# A helical minibinder for a tail tube GTA-gp10-like protein

The target is a tail tube GTA-gp10-like protein from Hyphomicrobiales, and the sequence used here may be one domain of it. The site consists of two helical stretches and a loop leading into the first.

Target sequence: MPTLDLRFPGVLNSREMLVAEAIHARAWHAIGDDLGLVGDEAEQAKARLGGIVVRLLANGPRSMGDLTTAAIQTFREANPTGVTGR

Starting binder, 91 residues: SALRDEFLELREAKSKKELRRLAKEIIKKYSPKEIKEGAKKIGKEYEKKFLKQGNEDGAFVVRNFMNRVGGNMEDVEEILMDVAFFLALVM

All structures and binding effects described here are computed, not measured. Each variant makes one edit to the template, the best design up to that point.

## The target's loop and the binder's terminal helix

The edit of binder arginine 68 to asparagine is strongly disfavored by the calculation. Arg68, on helix 4, hydrogen bonds to target Ser14 and the backbone of Leu12 while resting against Asn13. The variant has no reliable docked structure, so the cause must be inferred: in this template, the shorter side chain may be unable to maintain that hold on the loop.

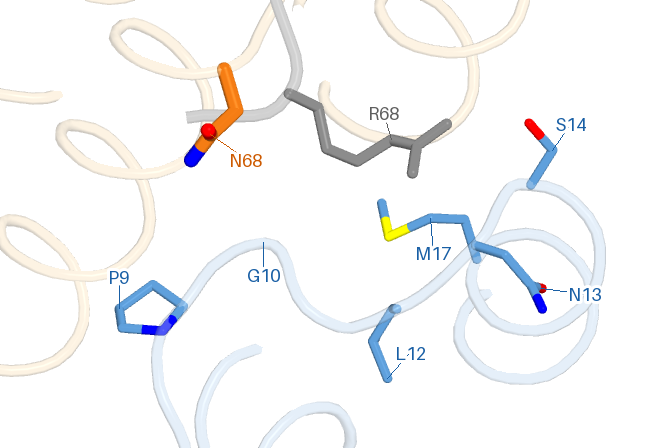
Arginine 68 to asparagine is overlaid on the template's pose near target Leu12, Asn13 and Ser14, with the old side chain gray, the new one orange and target residues blue. Here and below, any dashes link polar atoms that lie close in one sampled model; the text counts only contacts that most of the models share.

Changing methionine 91 to glutamine gives what is expected to be a weaker binder. This last residue of the binder hydrogen bonds to target Lys46 through its backbone. Glutamine has the same backbone, yet the variant cannot be placed with confidence, and the original contact does not explain why.

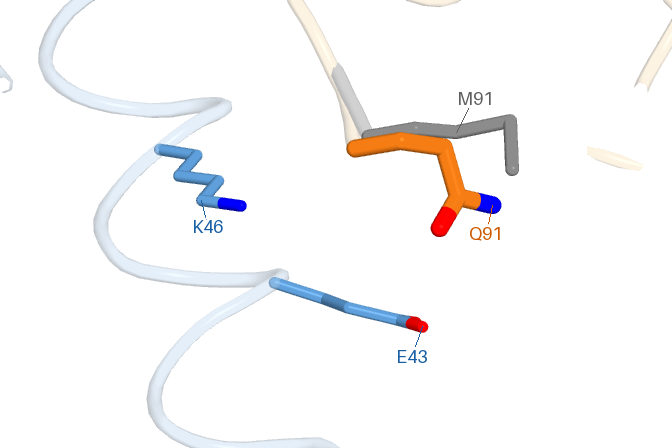
Methionine 91 to glutamine is shown with target Glu43 and Lys46.

The calculation disfavors phenylalanine 86 to tryptophan. Phe86, on helix 5, only grazes target Met17, and the variant's binding position is uncertain. The larger ring may disturb the binder's own packing.

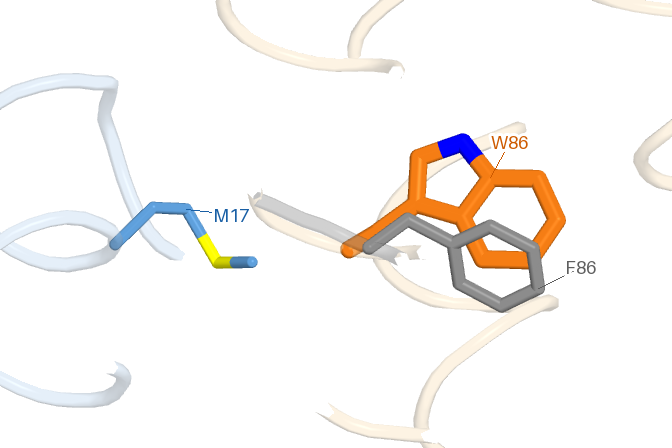
Phenylalanine 86 to tryptophan is shown beside target Met17.

## Helix 4 and its surroundings

With aspartate 57 changed to tyrosine, the design is expected to be a much weaker binder. Asp57 lies against target Arg48 and forms a salt bridge with Arg55. No dependable complex emerges for tyrosine, which probably suffers from putting a bulky, neutral ring where a small anion complements the arginines.

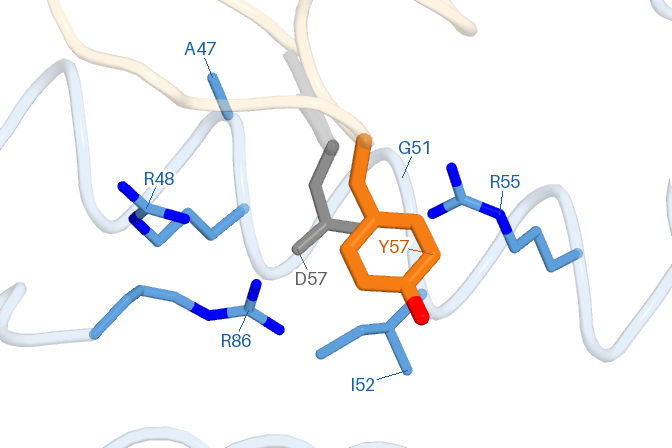
Aspartate 57 to tyrosine is overlaid on the template's pose near target Arg48 and Arg55.

Asparagine 55 to glutamine is disfavored by the calculation. From the loop before helix 4, Asn55 hydrogen bonds to the backbone of target Gln44 and touches Arg48. The variant's placement is unresolved, but an extra methylene could carry the amide past its partner.

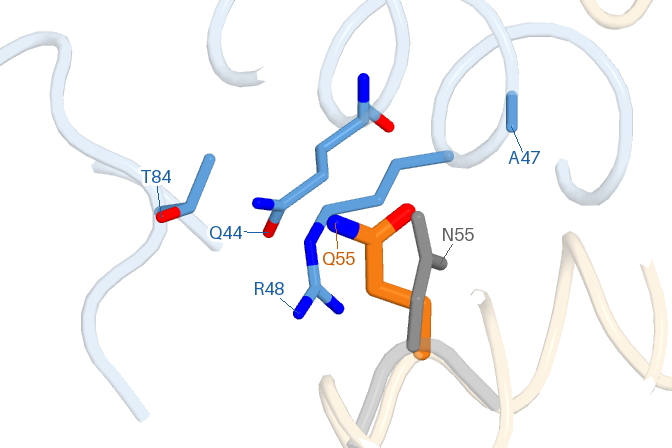
Asparagine 55 to glutamine is overlaid on the template's pose near target Gln44 and Arg48.

Arginine 63 to phenylalanine leaves predicted binding about the same. Arg63 has no persistent target contact, and the ring merely brushes target Phe8, Pro9 and Val11, apparently burying too little surface to matter. The template keeps arginine.

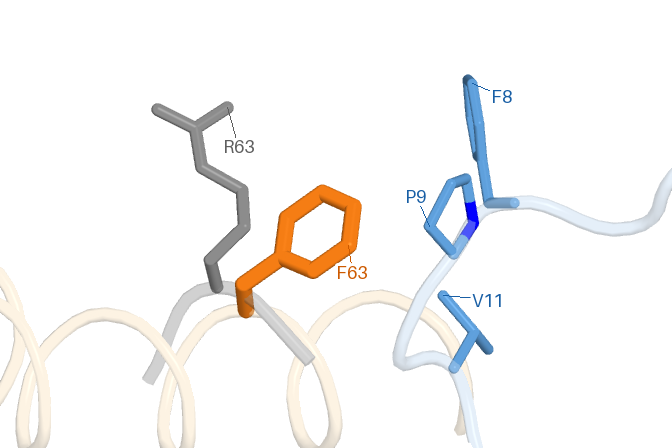
Arginine 63 to phenylalanine is shown with target Phe8, Pro9 and Val11.

The calculation strongly disfavors phenylalanine 60 to proline. Phe60 sits against target Leu6, Val54 and Arg55, whereas the variant finds no convincing binding position. Proline offers less nonpolar surface and lacks the backbone NH that a helix needs, so it probably distorts helix 4 as well.

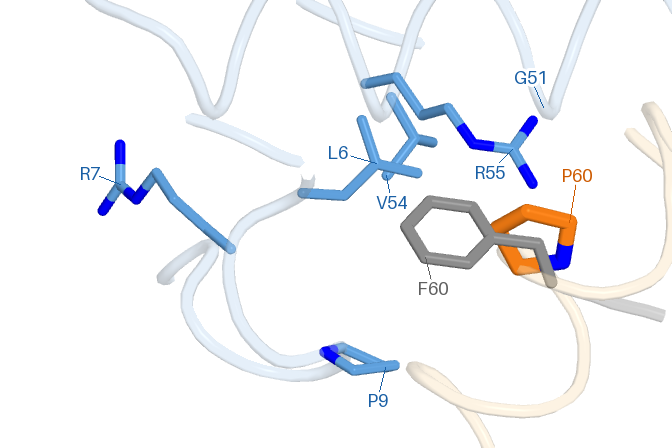
Phenylalanine 60 to proline is overlaid on the template's pose near target Leu6, Val54 and Arg55.

Arginine 68 to glutamine is expected to make a far weaker binder. As with asparagine, no trustworthy complex is obtained. Neither neutral amide seems able to replace arginine's bonds to target Leu12 and Ser14 in this template.

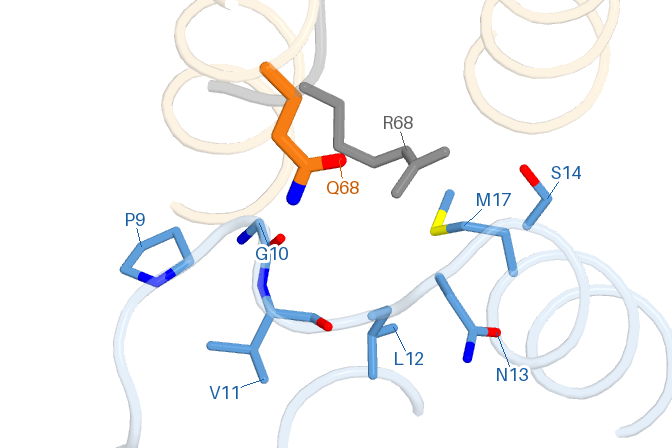
Arginine 68 to glutamine is overlaid on the template's pose near target Leu12, Asn13 and Ser14.

Valine 61 to leucine is neither favored nor disfavored by the calculation. Leucine keeps valine's contact with target Gly50 and extends to Val54. Elsewhere, binder Asn64, Arg68 and Leu89 gain contact with target Val54, Leu12 and Glu21, respectively. Added contact need not improve predicted binding, and valine stays.

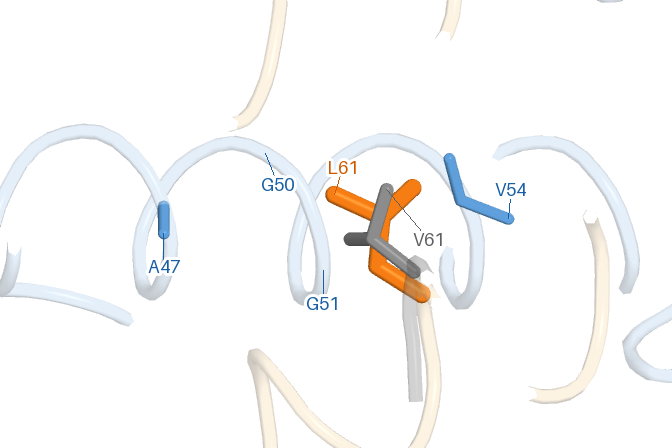
Valine 61 to leucine is shown with target Gly50 and Val54.

## Helix 5 near target Glu21

Replacing leucine 89 with glutamine is strongly disfavored by the calculation. Leu89 nestles against target Ala20 and His24, and its backbone hydrogen bonds to His24. The variant cannot be docked reliably. A polar amide is probably a poor substitute on a surface that fits leucine's branched hydrocarbon.

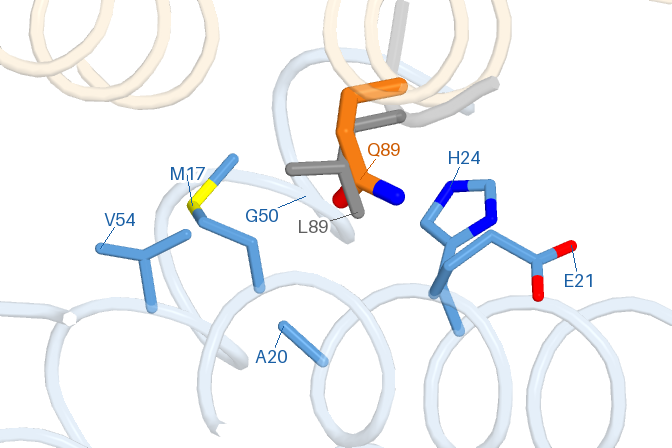
Leucine 89 to glutamine is overlaid on the template's pose near target Ala20 and His24.

Alanine 84 to lysine yields what is expected to be a stronger binder. Alanine makes no lasting contact, but lysine lies along target Glu21 and forms a salt bridge with it. Its length and positive charge appear to recruit an acidic group that alanine cannot reach. This variant becomes the template.

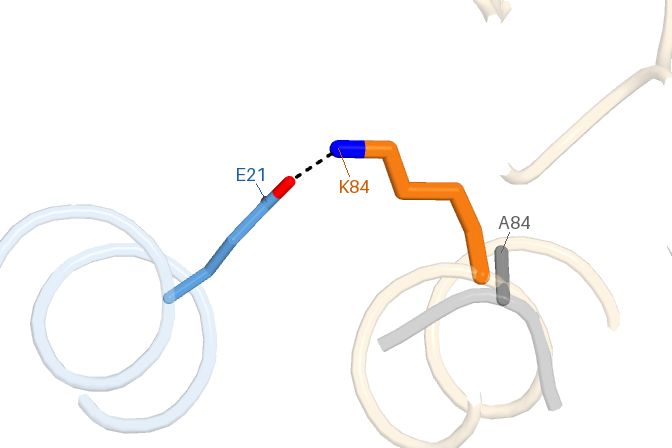
Alanine 84 to lysine is shown with target Glu21.

## Helix 4 between target Val54 and the loop

The calculation favors phenylalanine 60 to isoleucine. In the current template, Phe60 touches target Phe8, Val54 and Arg55, and isoleucine retains only the latter two. Meanwhile binder Asn64 comes against target Val54, and binder Asn67 and Arg68 against Val11. A compact hydrophobic side chain may let the helix settle closer without the distortion expected of proline. Ile60 joins Lys84 in the template.

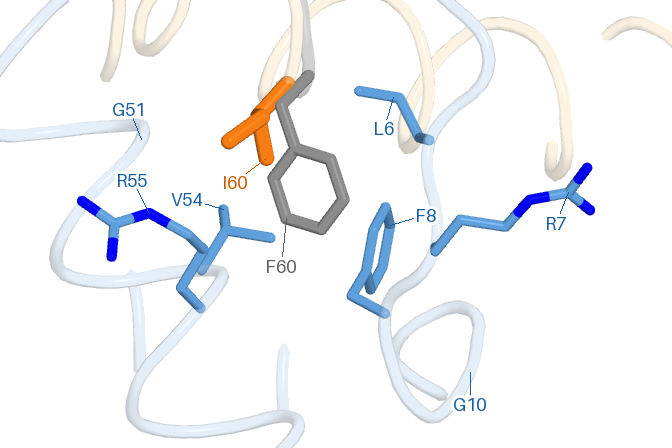
Phenylalanine 60 to isoleucine is shown with target Phe8, Val54 and Arg55.

Isoleucine 60 to tyrosine is expected to give a weaker binder. Tyrosine still meets target Val54 and Arg55, and it also touches Gly10 and hydrogen bonds to that residue's backbone. However, binder Asn64 loses target Val54, and binder Arg68 loses Met17. As with phenylalanine, an aromatic ring may keep neighboring residues from seating well, so isoleucine remains.

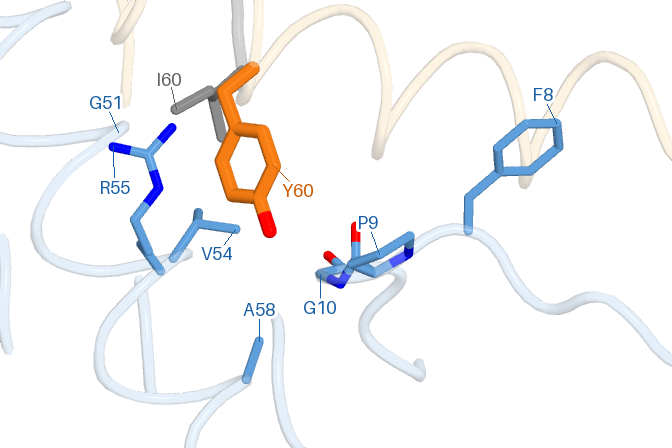
Isoleucine 60 to tyrosine is shown with target Gly10, Val54 and Arg55.

Arginine 68 to asparagine, now made alongside Ile60 and Lys84, is favored by the calculation. Asparagine keeps the hydrogen bond to the backbone of target Leu12 but gives up arginine's bond to Ser14 and its packing against Val11, Asn13 and Met17. Other binder residues fill in: Asn64 meets Val11, Glu78 touches Ser14, and Asp82 hydrogen bonds to Ser14. Binder Leu89 loses its backbone bond to His24.

The same edit is strongly disfavored in the starting design, so its effect depends on context. Perhaps the revised interface holds the binder well enough for a short side chain to reach the loop and leave room for helix 5. The separate roles of Ile60 and Lys84 in this reversal are untested. Asn68 is carried forward.

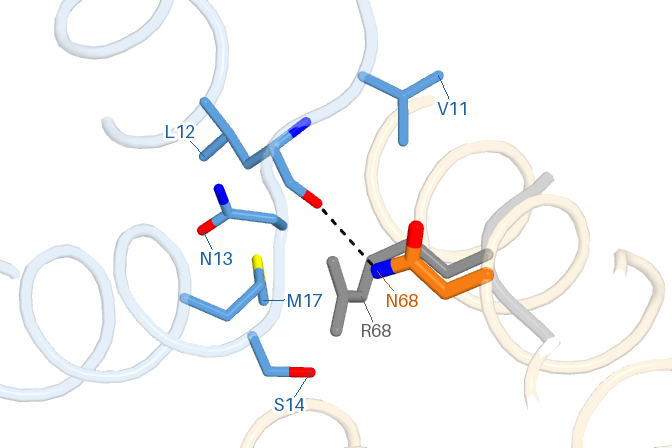
Arginine 68 to asparagine is shown with target Val11, Leu12, Asn13, Ser14 and Met17.

## Packing along the target's helices

Phenylalanine 50 to valine is expected to bind about as well as the template. Phe50, on helix 3, rests on target Ala47, while valine has no consistent contact. A new hydrogen bond between the backbones of binder Leu89 and target Ala47 may offset the loss. Phenylalanine is retained.

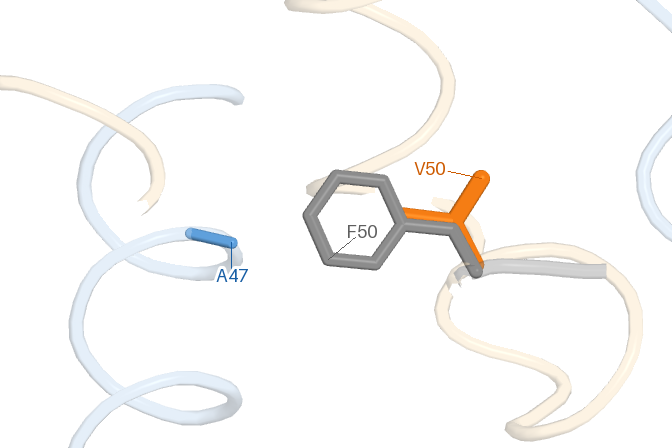
Phenylalanine 50 to valine is shown with target Ala47.

A much weaker binder is expected from leucine 89 to phenylalanine. Leu89 now contacts target Glu21, His24 and Gly50, and the ring adds Met17 and Ala20. But binder Val90 leaves target Ala47, and binder Met91 loses its backbone bond to Lys46. The ring seems to displace the end of the chain. Together with the glutamine variant, this suggests that both size and nonpolar character matter here.

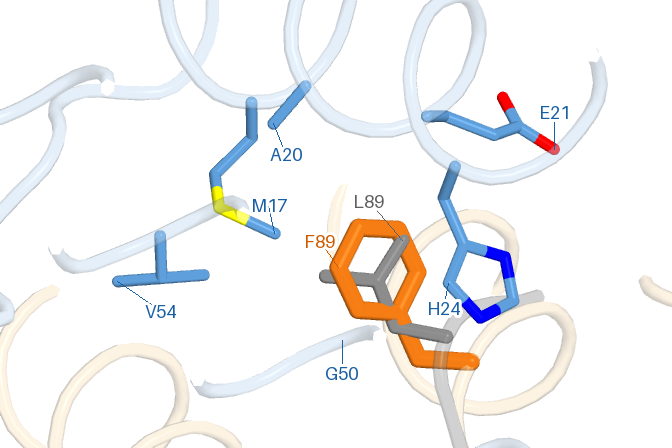
Leucine 89 to phenylalanine is shown with target Met17, Ala20, Glu21, His24 and Gly50.

Lysine 84 to glutamate is heavily disfavored by the calculation. The edit puts a negative charge in place of target Glu21's salt-bridge partner, and no credible bound arrangement results. Repulsion is the likely cause, consistent with the predicted advantage of lysine over alanine.

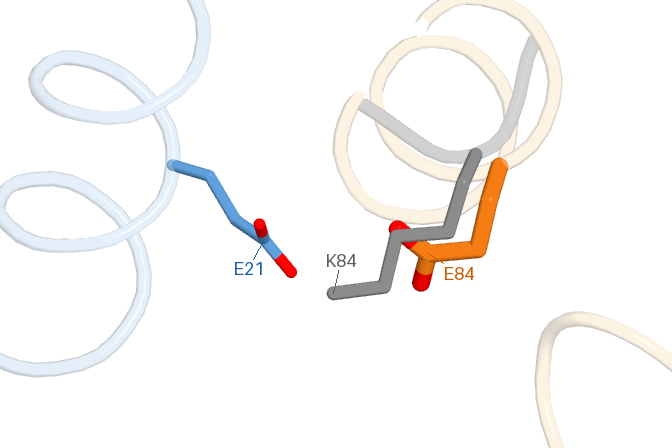
Lysine 84 to glutamate is overlaid on the template's pose beside target Glu21.

For glycine 58 to alanine, the expectation is a weaker binder. Gly58, on helix 4, scarcely reaches target Ala47. The added methyl group packs against it, but binder Val90 loses its own contact with Ala47. Alanine usually stabilizes a helix, yet here it may act as a wedge, and the template keeps glycine.

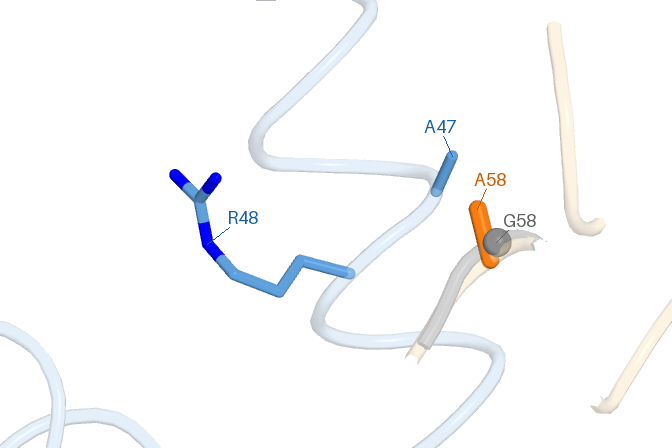
Glycine 58 to alanine is shown with target Ala47 and Arg48.

## What this target wants from a binder

The best design combines alanine 84 to lysine, phenylalanine 60 to isoleucine and arginine 68 to asparagine. Its interface is modelled with confidence, and it is expected to be a far stronger binder than the starting design.

Final binder: SALRDEFLELREAKSKKELRRLAKEIIKKYSPKEIKEGAKKIGKEYEKKFLKQGNEDGAIVVRNFMNNVGGNMEDVEEILMDVKFFLALVM

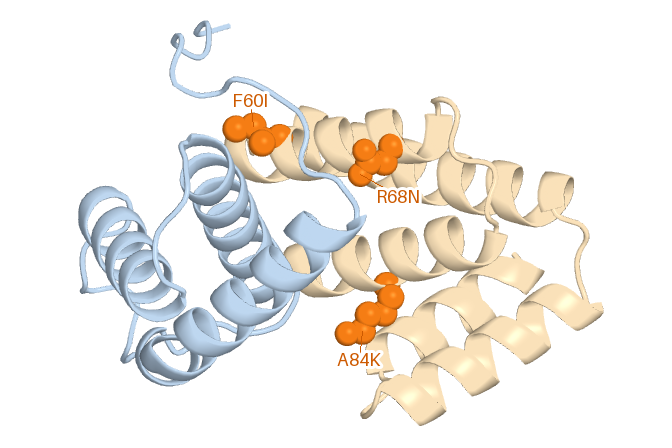
The final complex shows the target in pale blue and the binder in pale orange, with side chains that differ from the start as orange spheres.

The predictions favor complementary charges on the target's helices: binder Asp57 opposite Arg55, and binder Lys84 opposite Glu21. Binder Lys49 also pairs with target Glu43, although no variant tests it.

For packing, they favor moderately sized aliphatic residues: binder Ile60 against target Val54 and Arg55, and binder Leu89 against Glu21, His24 and Gly50. Binder Phe85, also untested, covers target Met17 and Leu18. Positions 50, 61 and 63 tolerate the substitutions tried.

Short polar side chains suit the backbone groups exposed at the site. Binder Asn55 bonds to target Gln44, and binder Asn64 and Asn68 bond to Leu12, with binder Glu78 and Asp82 engaging Ser14 nearby. Asn68 is favored only in the template containing Ile60 and Lys84, while the starting design prefers arginine.

The calculations argue against a negative charge at binder position 84, tyrosine at 57, proline or aromatic rings at 60, and glutamine at 55, 89 or 91. They also disfavor extra bulk at 58, 86 and 89. At 58 and 89, a larger side chain gains contact of its own while its neighbors lose theirs, so an edit is best judged by how the whole interface fits.